Scientist: The target is a DUF488 domain-containing protein from Bacillales.

Target sequence: MLPSGKLYTSNLNGLKKINFAATKLMITRSEINIEGVAMYQALAPSQDLFQFSLDGRKEEADFAWWPKYEERFAAELQFDRKLEALRQVYRMLLEGSHVVLICFCHDHRYCHRRLVGEFFAPYGVKAEELNPVLIEQMKLF

Starting minibinder: NSNSMSRSIVEEVAKYVIRKNPEISRSEGERLLDRIRSASDDRSAEEILFSFVRRYGLEEFFYQ

Here is the predicted structure of the unmutated complex.
């Protein structure tokens, strides 16, 4: 049985595309007050992992830090607090609510929001990114 | 894709940035908010915010 609610990921720029009823969850470490958006910090990366990403962006071109970040964040998703938060999202989807997971990152490919969305794939939920960076645009540098 | 944040969201992000960075003077923060509120469209508001962020070296805010 597939959930009737749909899962989306987005950055703040993609919020304009939400013209449907949805539960909007900000999954960042930074607490920001946006009307209609709830903070859902349990799904944010740890401070140590966030700092790792900042150091990597300063020191390594081509997102060379990302494979290790991805591995570490996947491990963080197995912590009890994060697993409970993931179950709550899945329950919302089962009940027919649409859910949007929101962060700041421009490029969804190198963002924890993509990893959270992908967590649900084994459970039959394919998250849709609302503001993707297209490969053609990247090649036009 | 390069869709702009809405002006109301740009303003909330700017308020957060100002609140978290005490090196930004009250007058500088008020000027930033006034410029965002007076912007002609969402893209202009966003550009005002990002220009300010680069000037203060606060790009890290946008990496999460």
């Amino acid at each position: 049985m597939l959930p009737s609610g749909k899962l989306y990921t987005s950055n703040l720029n993609g919020l304009k595309k939400i013209n449907f009823a949805a539960t909007k969850l900000m999954i960042t470490r930074s607490e920001i007050n946006i009307e209609g958006v709830a903070m859902y910090q349990a799904l944010a990366p740890s401070q140590d992992l966030f700092q790792f990403s900042l150091d990597g962006r300063k020191e390594e071109a081509d997102f060379a830090w990302w494979p290790k970040y991805e591995e570490r964040f996947a491990a963080e998703l197995q912590f009890d607090r994060k697993l409970e938060a993931l179950r709550q999202v899945y329950r919302m989807l089962l009940e027919g609510s649409h859910v949007v997971l929101i962060c700041f990152c421009h490029d969804h490919r190198y963002c924890h929001r993509r990893l959270v969305g992908e967590f649900f794939a084994p459970y039959g939920v394919k998250a849709e990114e609302l503001n993707p960076v297209l490969i053609e645009q990247m090649k036009l540098f | 894709n390069s869709n702009s944040m809405s002006r109301s969201i740009v303003e909330e992000v700017a308020k957060y940035v100002i609140r978290k960075n005490p090196e930004i003077s009250r007058s500088e923060g008020e000027r930033l908010l006034d410029r965002i509120r007076s912007a002609s469209d969402d893209r202009s508001a966003e550009e005002i915010l990002f220009s300010f962020v680069r000037r203060y070296g606060l790009e890290e805010f946008f990496y999460q």

Colleague: All the structures and changes in binding here are predictions, not measurements.

Scientist: What happens with F62L? The binder's F62, in helix 4, only grazes the target's F104 and C105.

Colleague: The modelled interaction is about the same, so the starting design remains the current lead. Leucine grazes the same residues, suggesting that this light contact needs no aromatic ring.

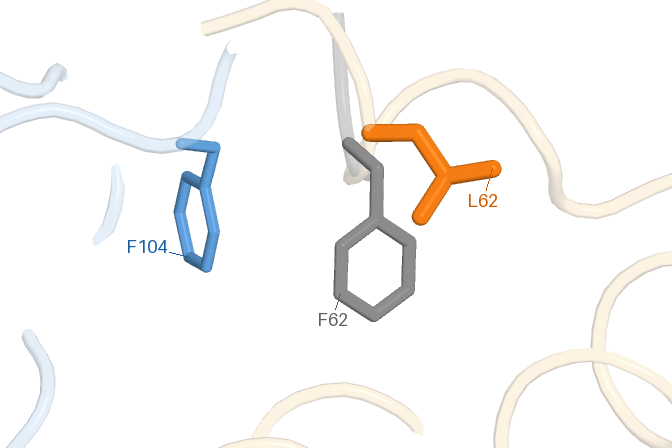
F62L beside the target's F104, with the old side chain gray, the new one orange and target residues blue. These views use one predicted model apiece and draw its polar contacts as dashes; the text follows the consensus of the predictions, so the two can differ.

Scientist: How about E46Y with Y63I? The binder's E46, in helix 3, hydrogen-bonds to the target's N13, while Y63, in the tail, lies against the target's L54 and R57.

Colleague: The calculation strongly disfavors this candidate. It yields no reliable pose, so new contacts cannot be described. Losing the glutamate's hydrogen bond or the tyrosine's flat surface could be responsible.

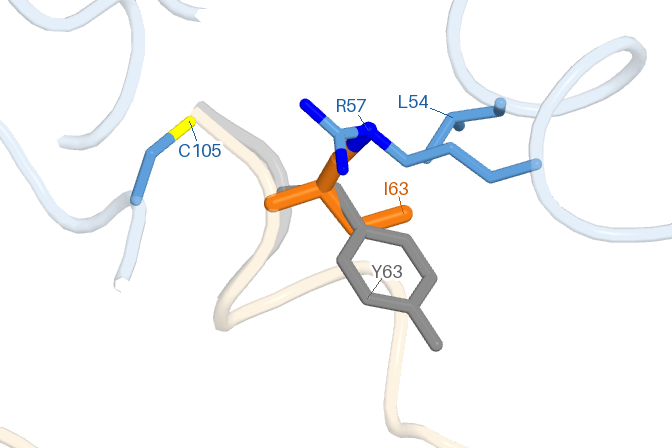
Y63I with the target's L54, R57 and C105.

Scientist: And V13I with E46F? The binder's V13, in helix 1, touches the target's I32, and E46 has that bond to N13.

Colleague: The modelled interaction gets weaker. The isoleucine meets the target's F104 instead, and the phenylalanine finds no stable partner. Other binder contacts shift too, with I9 leaving the target's L15. Phenylalanine cannot replace the hydrogen bond, a plausible cost, though either swap may contribute.

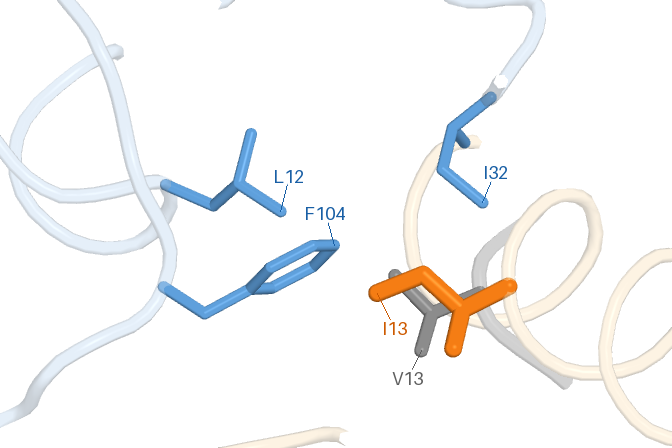
V13I with the target's L12, I32 and F104.

Scientist: What about V13W with Q64N? The binder's V13 rests on the target's I32. Its terminal Q64 sits against the target's T28, F50 and F104, hydrogen-bonds to S30 and the R29 and S30 backbone, and pairs backbones with F104 and C105.

Colleague: The pair is disfavored by the calculation. Tryptophan reaches the target's L12, I32 and F104, but asparagine gives up the old hydrogen bonds, settling by P45 and F50 and bonding to H112. The wider hydrophobic contact may not make up for that lost network.

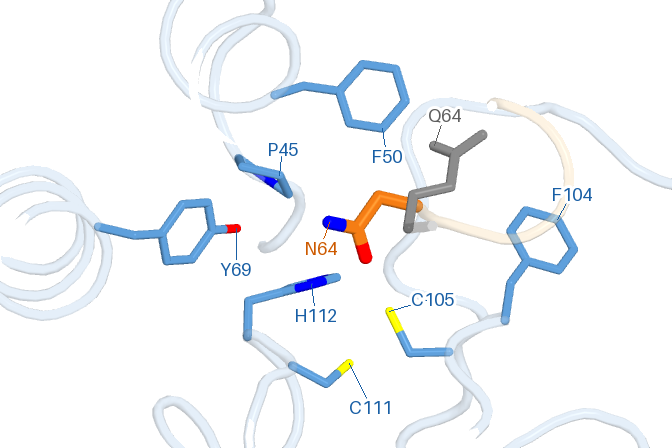
Q64N with target residues including P45, F50, F104 and H112.

Scientist: Does S4N matter? The binder's S4, in the opening loop, makes a backbone hydrogen bond to the target's K16.

Colleague: Predicted binding hardly moves. Asparagine keeps the bond, as one might expect when the main chain supplies it.

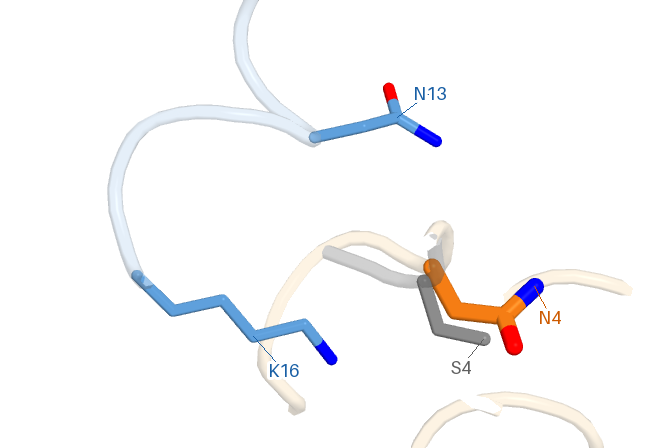
S4N near the target's N13 and K16.

Scientist: And R19M? The binder's R19, in helix 1, just brushes the target's E31.

Colleague: The calculation has no real preference. Methionine makes no lasting contact, while the binder's N1 picks up a backbone bond to the target's K16. Despite the opposite charges, the arginine seems to gain little from E31 here.

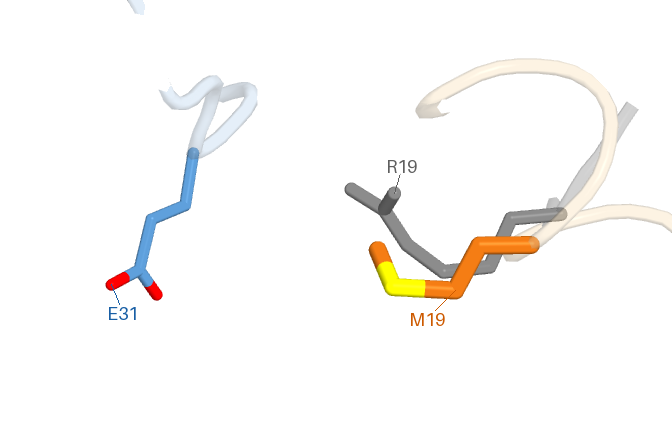
R19M beside the target's E31.

Scientist: What does N1D do? The binder's first residue has no settled contact with the target.

Colleague: It leaves the modelled interaction essentially unchanged. Aspartate makes a backbone hydrogen bond to the target's K16, but a bond at a presumably mobile chain end may be worth little.

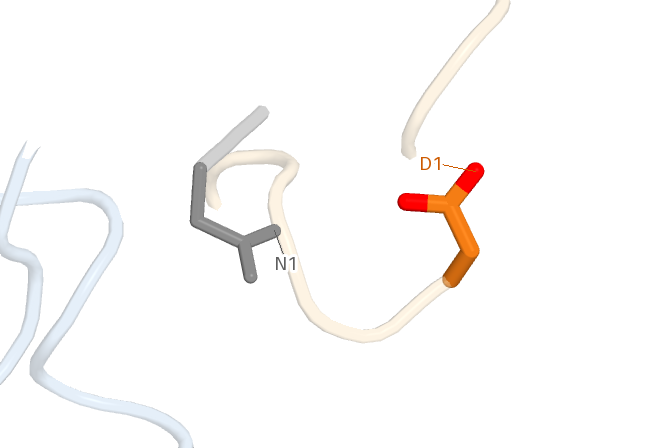
N1D, with the old binder laid onto the new pose and no target residue close enough to draw.

Scientist: How does E12V with Q64E fare? The binder's E12, in helix 1, skims the target's I32 and N33, and Q64 holds its network around the target's S30 and F104.

Colleague: The modelled interaction gets stronger, and this candidate becomes the current lead. Valine packs against the target's I32, although the binder's I9 leaves I34. E64 preserves the glutamine's hydrogen bonds and trades side-chain packing on the target's F104 for R29. Valine probably suits the hydrophobic I32, and glutamate offers the same reach as glutamine with a negative charge near an arginine. The credit cannot be divided between them.

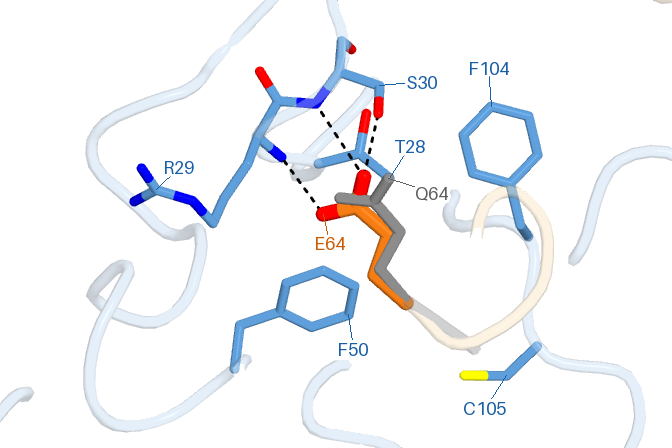
Q64E with the target's T28, R29, S30, F50, F104 and C105.

Scientist: From there, what about E46Q with E64F? The binder's E46 bonds to the target's N13, and E64 bonds to its R29, S30, F104 and C105.

Colleague: The modelled interaction gets much weaker. Glutamine scarcely reaches the target's N13. Phenylalanine lies against its S30, F50 and F104 without any of those hydrogen bonds, and the binder's V12 comes off I32. Polar attachments are lost at both swapped sites, which probably explains the drop.

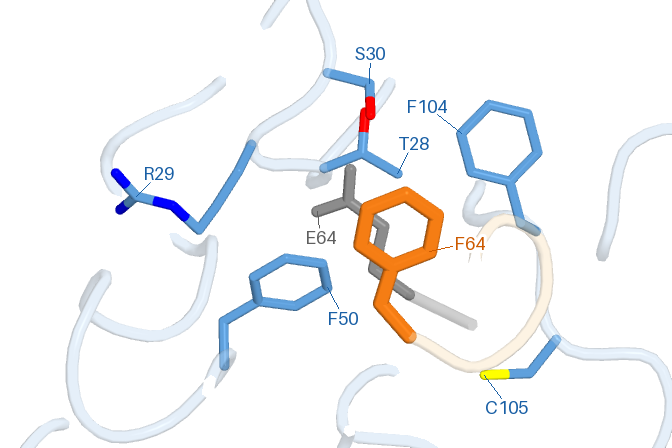
E64F with the target's T28, R29, S30, F50, F104 and C105.

Scientist: And E60Q with F62Y, both in helix 4? In the current lead, E60 leans on the target's L54, and F62 grazes its F104 and C105.

Colleague: The calculation disfavors them. Glutamine still leans on L54, while tyrosine keeps the faint contacts and also brushes the target's H106. The contacts don't explain the loss. Charge might matter, since the binder's E60 forms a salt bridge with the target's K58 in the starting design, but that bridge is not seen in the current lead.

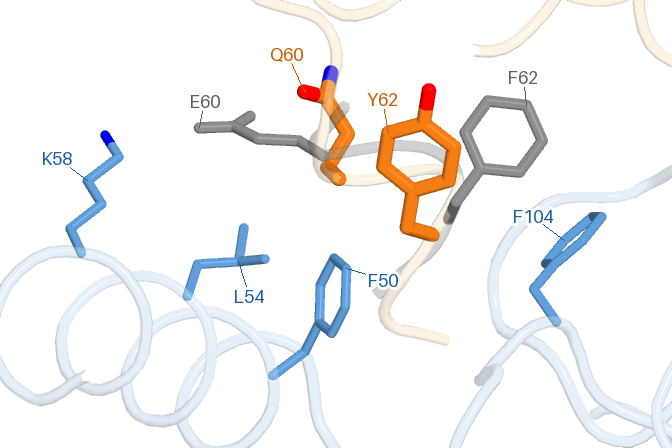
E60Q and F62Y with the target's F50, L54, K58 and F104.

Scientist: What of S4Y, where the binder's serine bonds through its backbone to the target's K16?

Colleague: There is no appreciable change in predicted binding. Tyrosine retains the bond, as asparagine does, so side-chain size appears unimportant here.

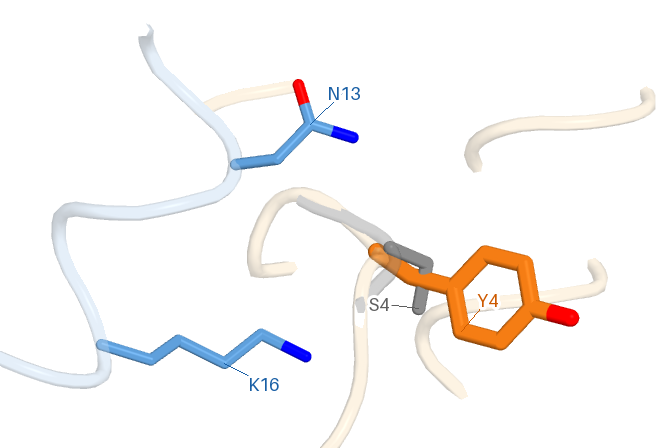
S4Y near the target's N13 and K16.

Scientist: How about M5Q with E64D? The binder's M5, in the opening loop, covers the target's L12 and N13, and E64 has its bonds around S30 and F104.

Colleague: This candidate is heavily disfavored by the calculation. Aspartate keeps most of the terminal network, though the backbone bond to the target's C105 goes. Glutamine finds no firm contact, and the binder's N3, S4 and I9 lose their holds on the target's N13, K16 and L15, respectively. That suggests the hydrophobic methionine pins down the opening loop, although the shorter aspartate may share the blame.

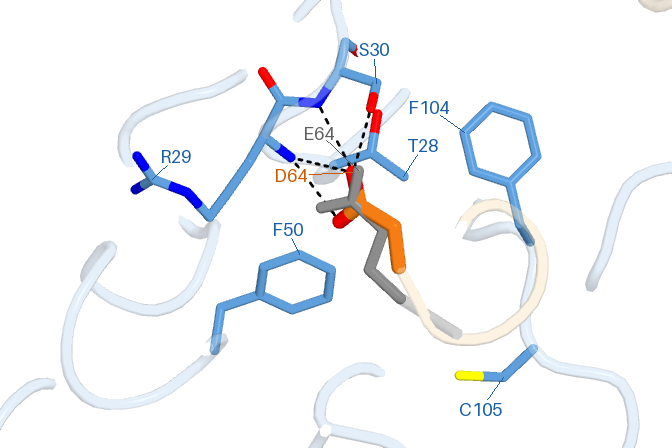
E64D with the target's T28, R29, S30, F50, F104 and C105.

Scientist: And F61L? In the current lead, the binder's F61, in helix 4, makes only glancing contact with the target's F104.

Colleague: The swap is favored by the calculation and joins E12V and Q64E in the current lead. Leucine's contact is just as faint, but the binder's Y16 now packs against the target's F104, and its R19 hydrogen-bonds to the backbone of the target's E31. The benefit looks indirect: a smaller side chain may let helix 1 settle against the target.

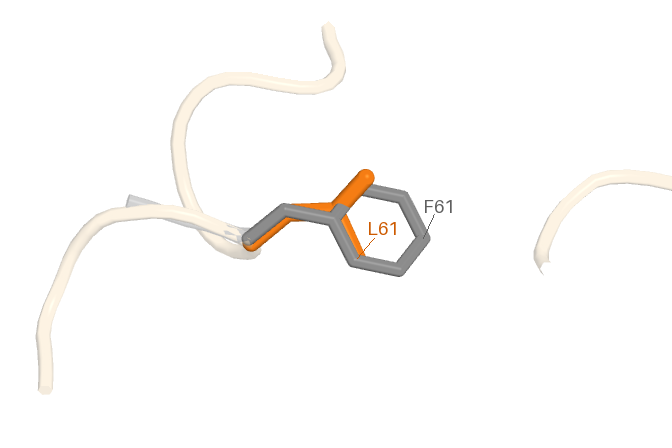
F61L, with no target residue close enough to draw.

Scientist: What happens with F62L and E64A together? The binder's F62 now rests on the target's F104, and E64 still bonds to R29, S30, F104 and C105.

Colleague: The modelled interaction weakens sharply. Leucine stays on the target's F104, but alanine touches only T28 and makes no hydrogen bonds. The binder's V12 and Y16 also lose the target's I32 and F104, respectively. Since F62L alone is neutral in the starting design, E64A is the likelier cause.

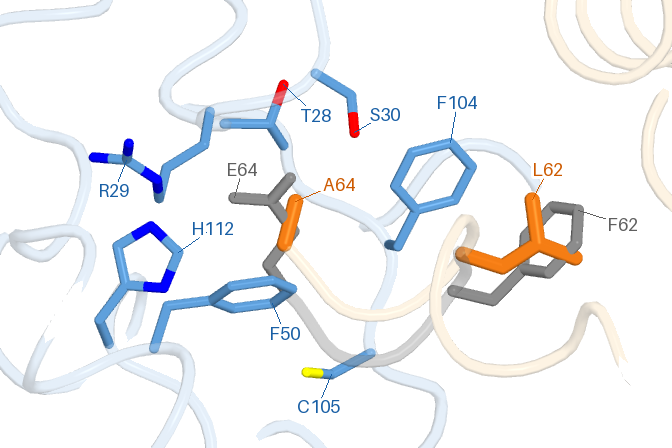
E64A and F62L with target residues including T28, S30, F50 and F104.

Scientist: And Y63H? The binder's tyrosine lies against the target's L54 and R57.

Colleague: The calculation rates the two about equally, so tyrosine stays. Histidine keeps both contacts, suggesting that a smaller flat ring can do the job.

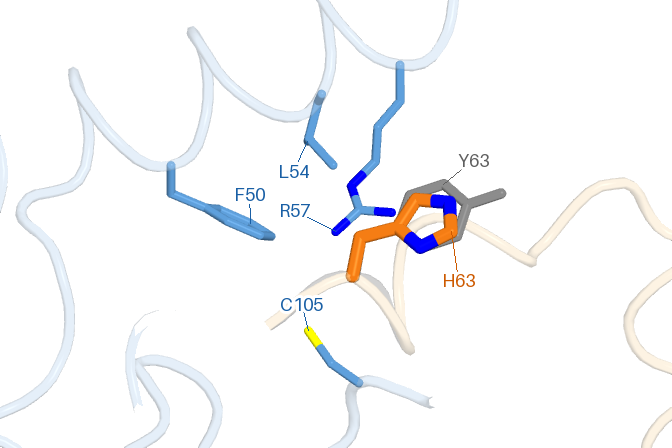
Y63H with the target's F50, L54, R57 and C105.

Scientist: What about I9V? The binder's I9, in helix 1, touches the target's L12 and L15.

Colleague: Predicted binding holds level, and the swap is not kept. Valine retains L12 but loses L15, while the binder's V12 gains the target's I34, perhaps offsetting the loss.

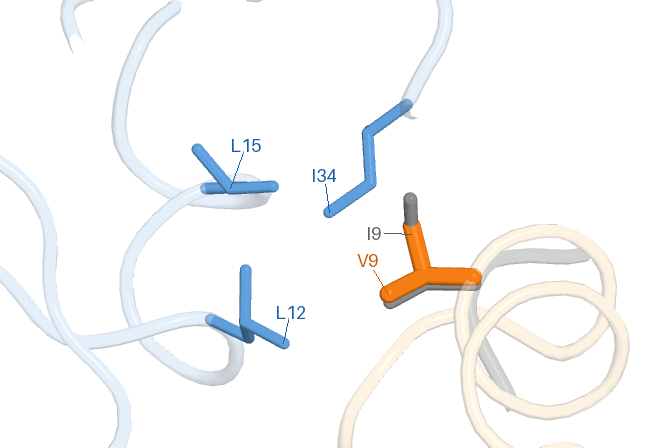
I9V with the target's L12, L15 and I34.

Scientist: Which design comes out best overall?

Colleague: The one carrying E12V, F61L and Q64E. Its modelled interaction is much stronger than the starting design's, and its interface is confidently predicted.

Final sequence: NSNSMSRSIVEVVAKYVIRKNPEISRSEGERLLDRIRSASDDRSAEEILFSFVRRYGLEELFYE

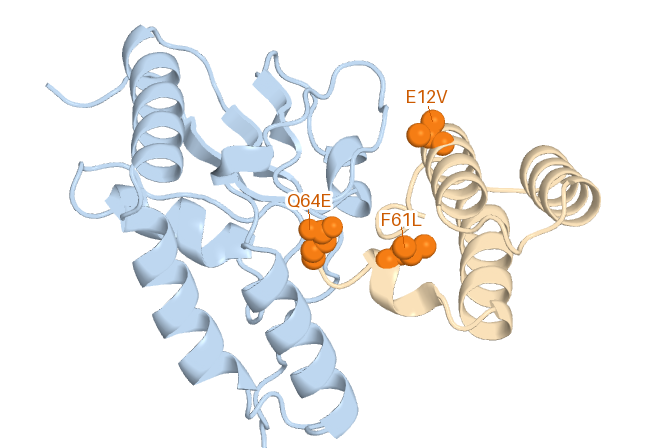
The final complex, with the target pale blue, the binder pale orange and side chains that differ from the start as orange spheres.

Scientist: So what does this target want from a binder?

Colleague: The predictions favor a terminal glutamate at binder position 64, long and polar enough to bond with the target's R29–S30 loop while its backbone pairs with F104 and C105. Glutamine makes the same bonds. Every candidate with a shorter or nonpolar residue there is disfavored, though each carries another swap.

They also favor hydrophobic side chains at binder positions 5, 9 and 12, covering the target's L12, L15 and I32. The binder's Y16 bonds to the target's S30 and packs on I32 and F104, apparently helped by leucine rather than phenylalanine at 61. A flat ring at 63 suits the target's L54 and R57.

On the polar side, the binder's D42 forms a salt bridge with the target's K16, though it is never varied, and E46 bonds to N13. Binder positions 1, 4 and 19 tolerate the swaps tried. With the caveat that these come from paired swaps, the predictions argue against replacing the binder's E46, making M5 polar, enlarging V13, or combining E60Q with F62Y.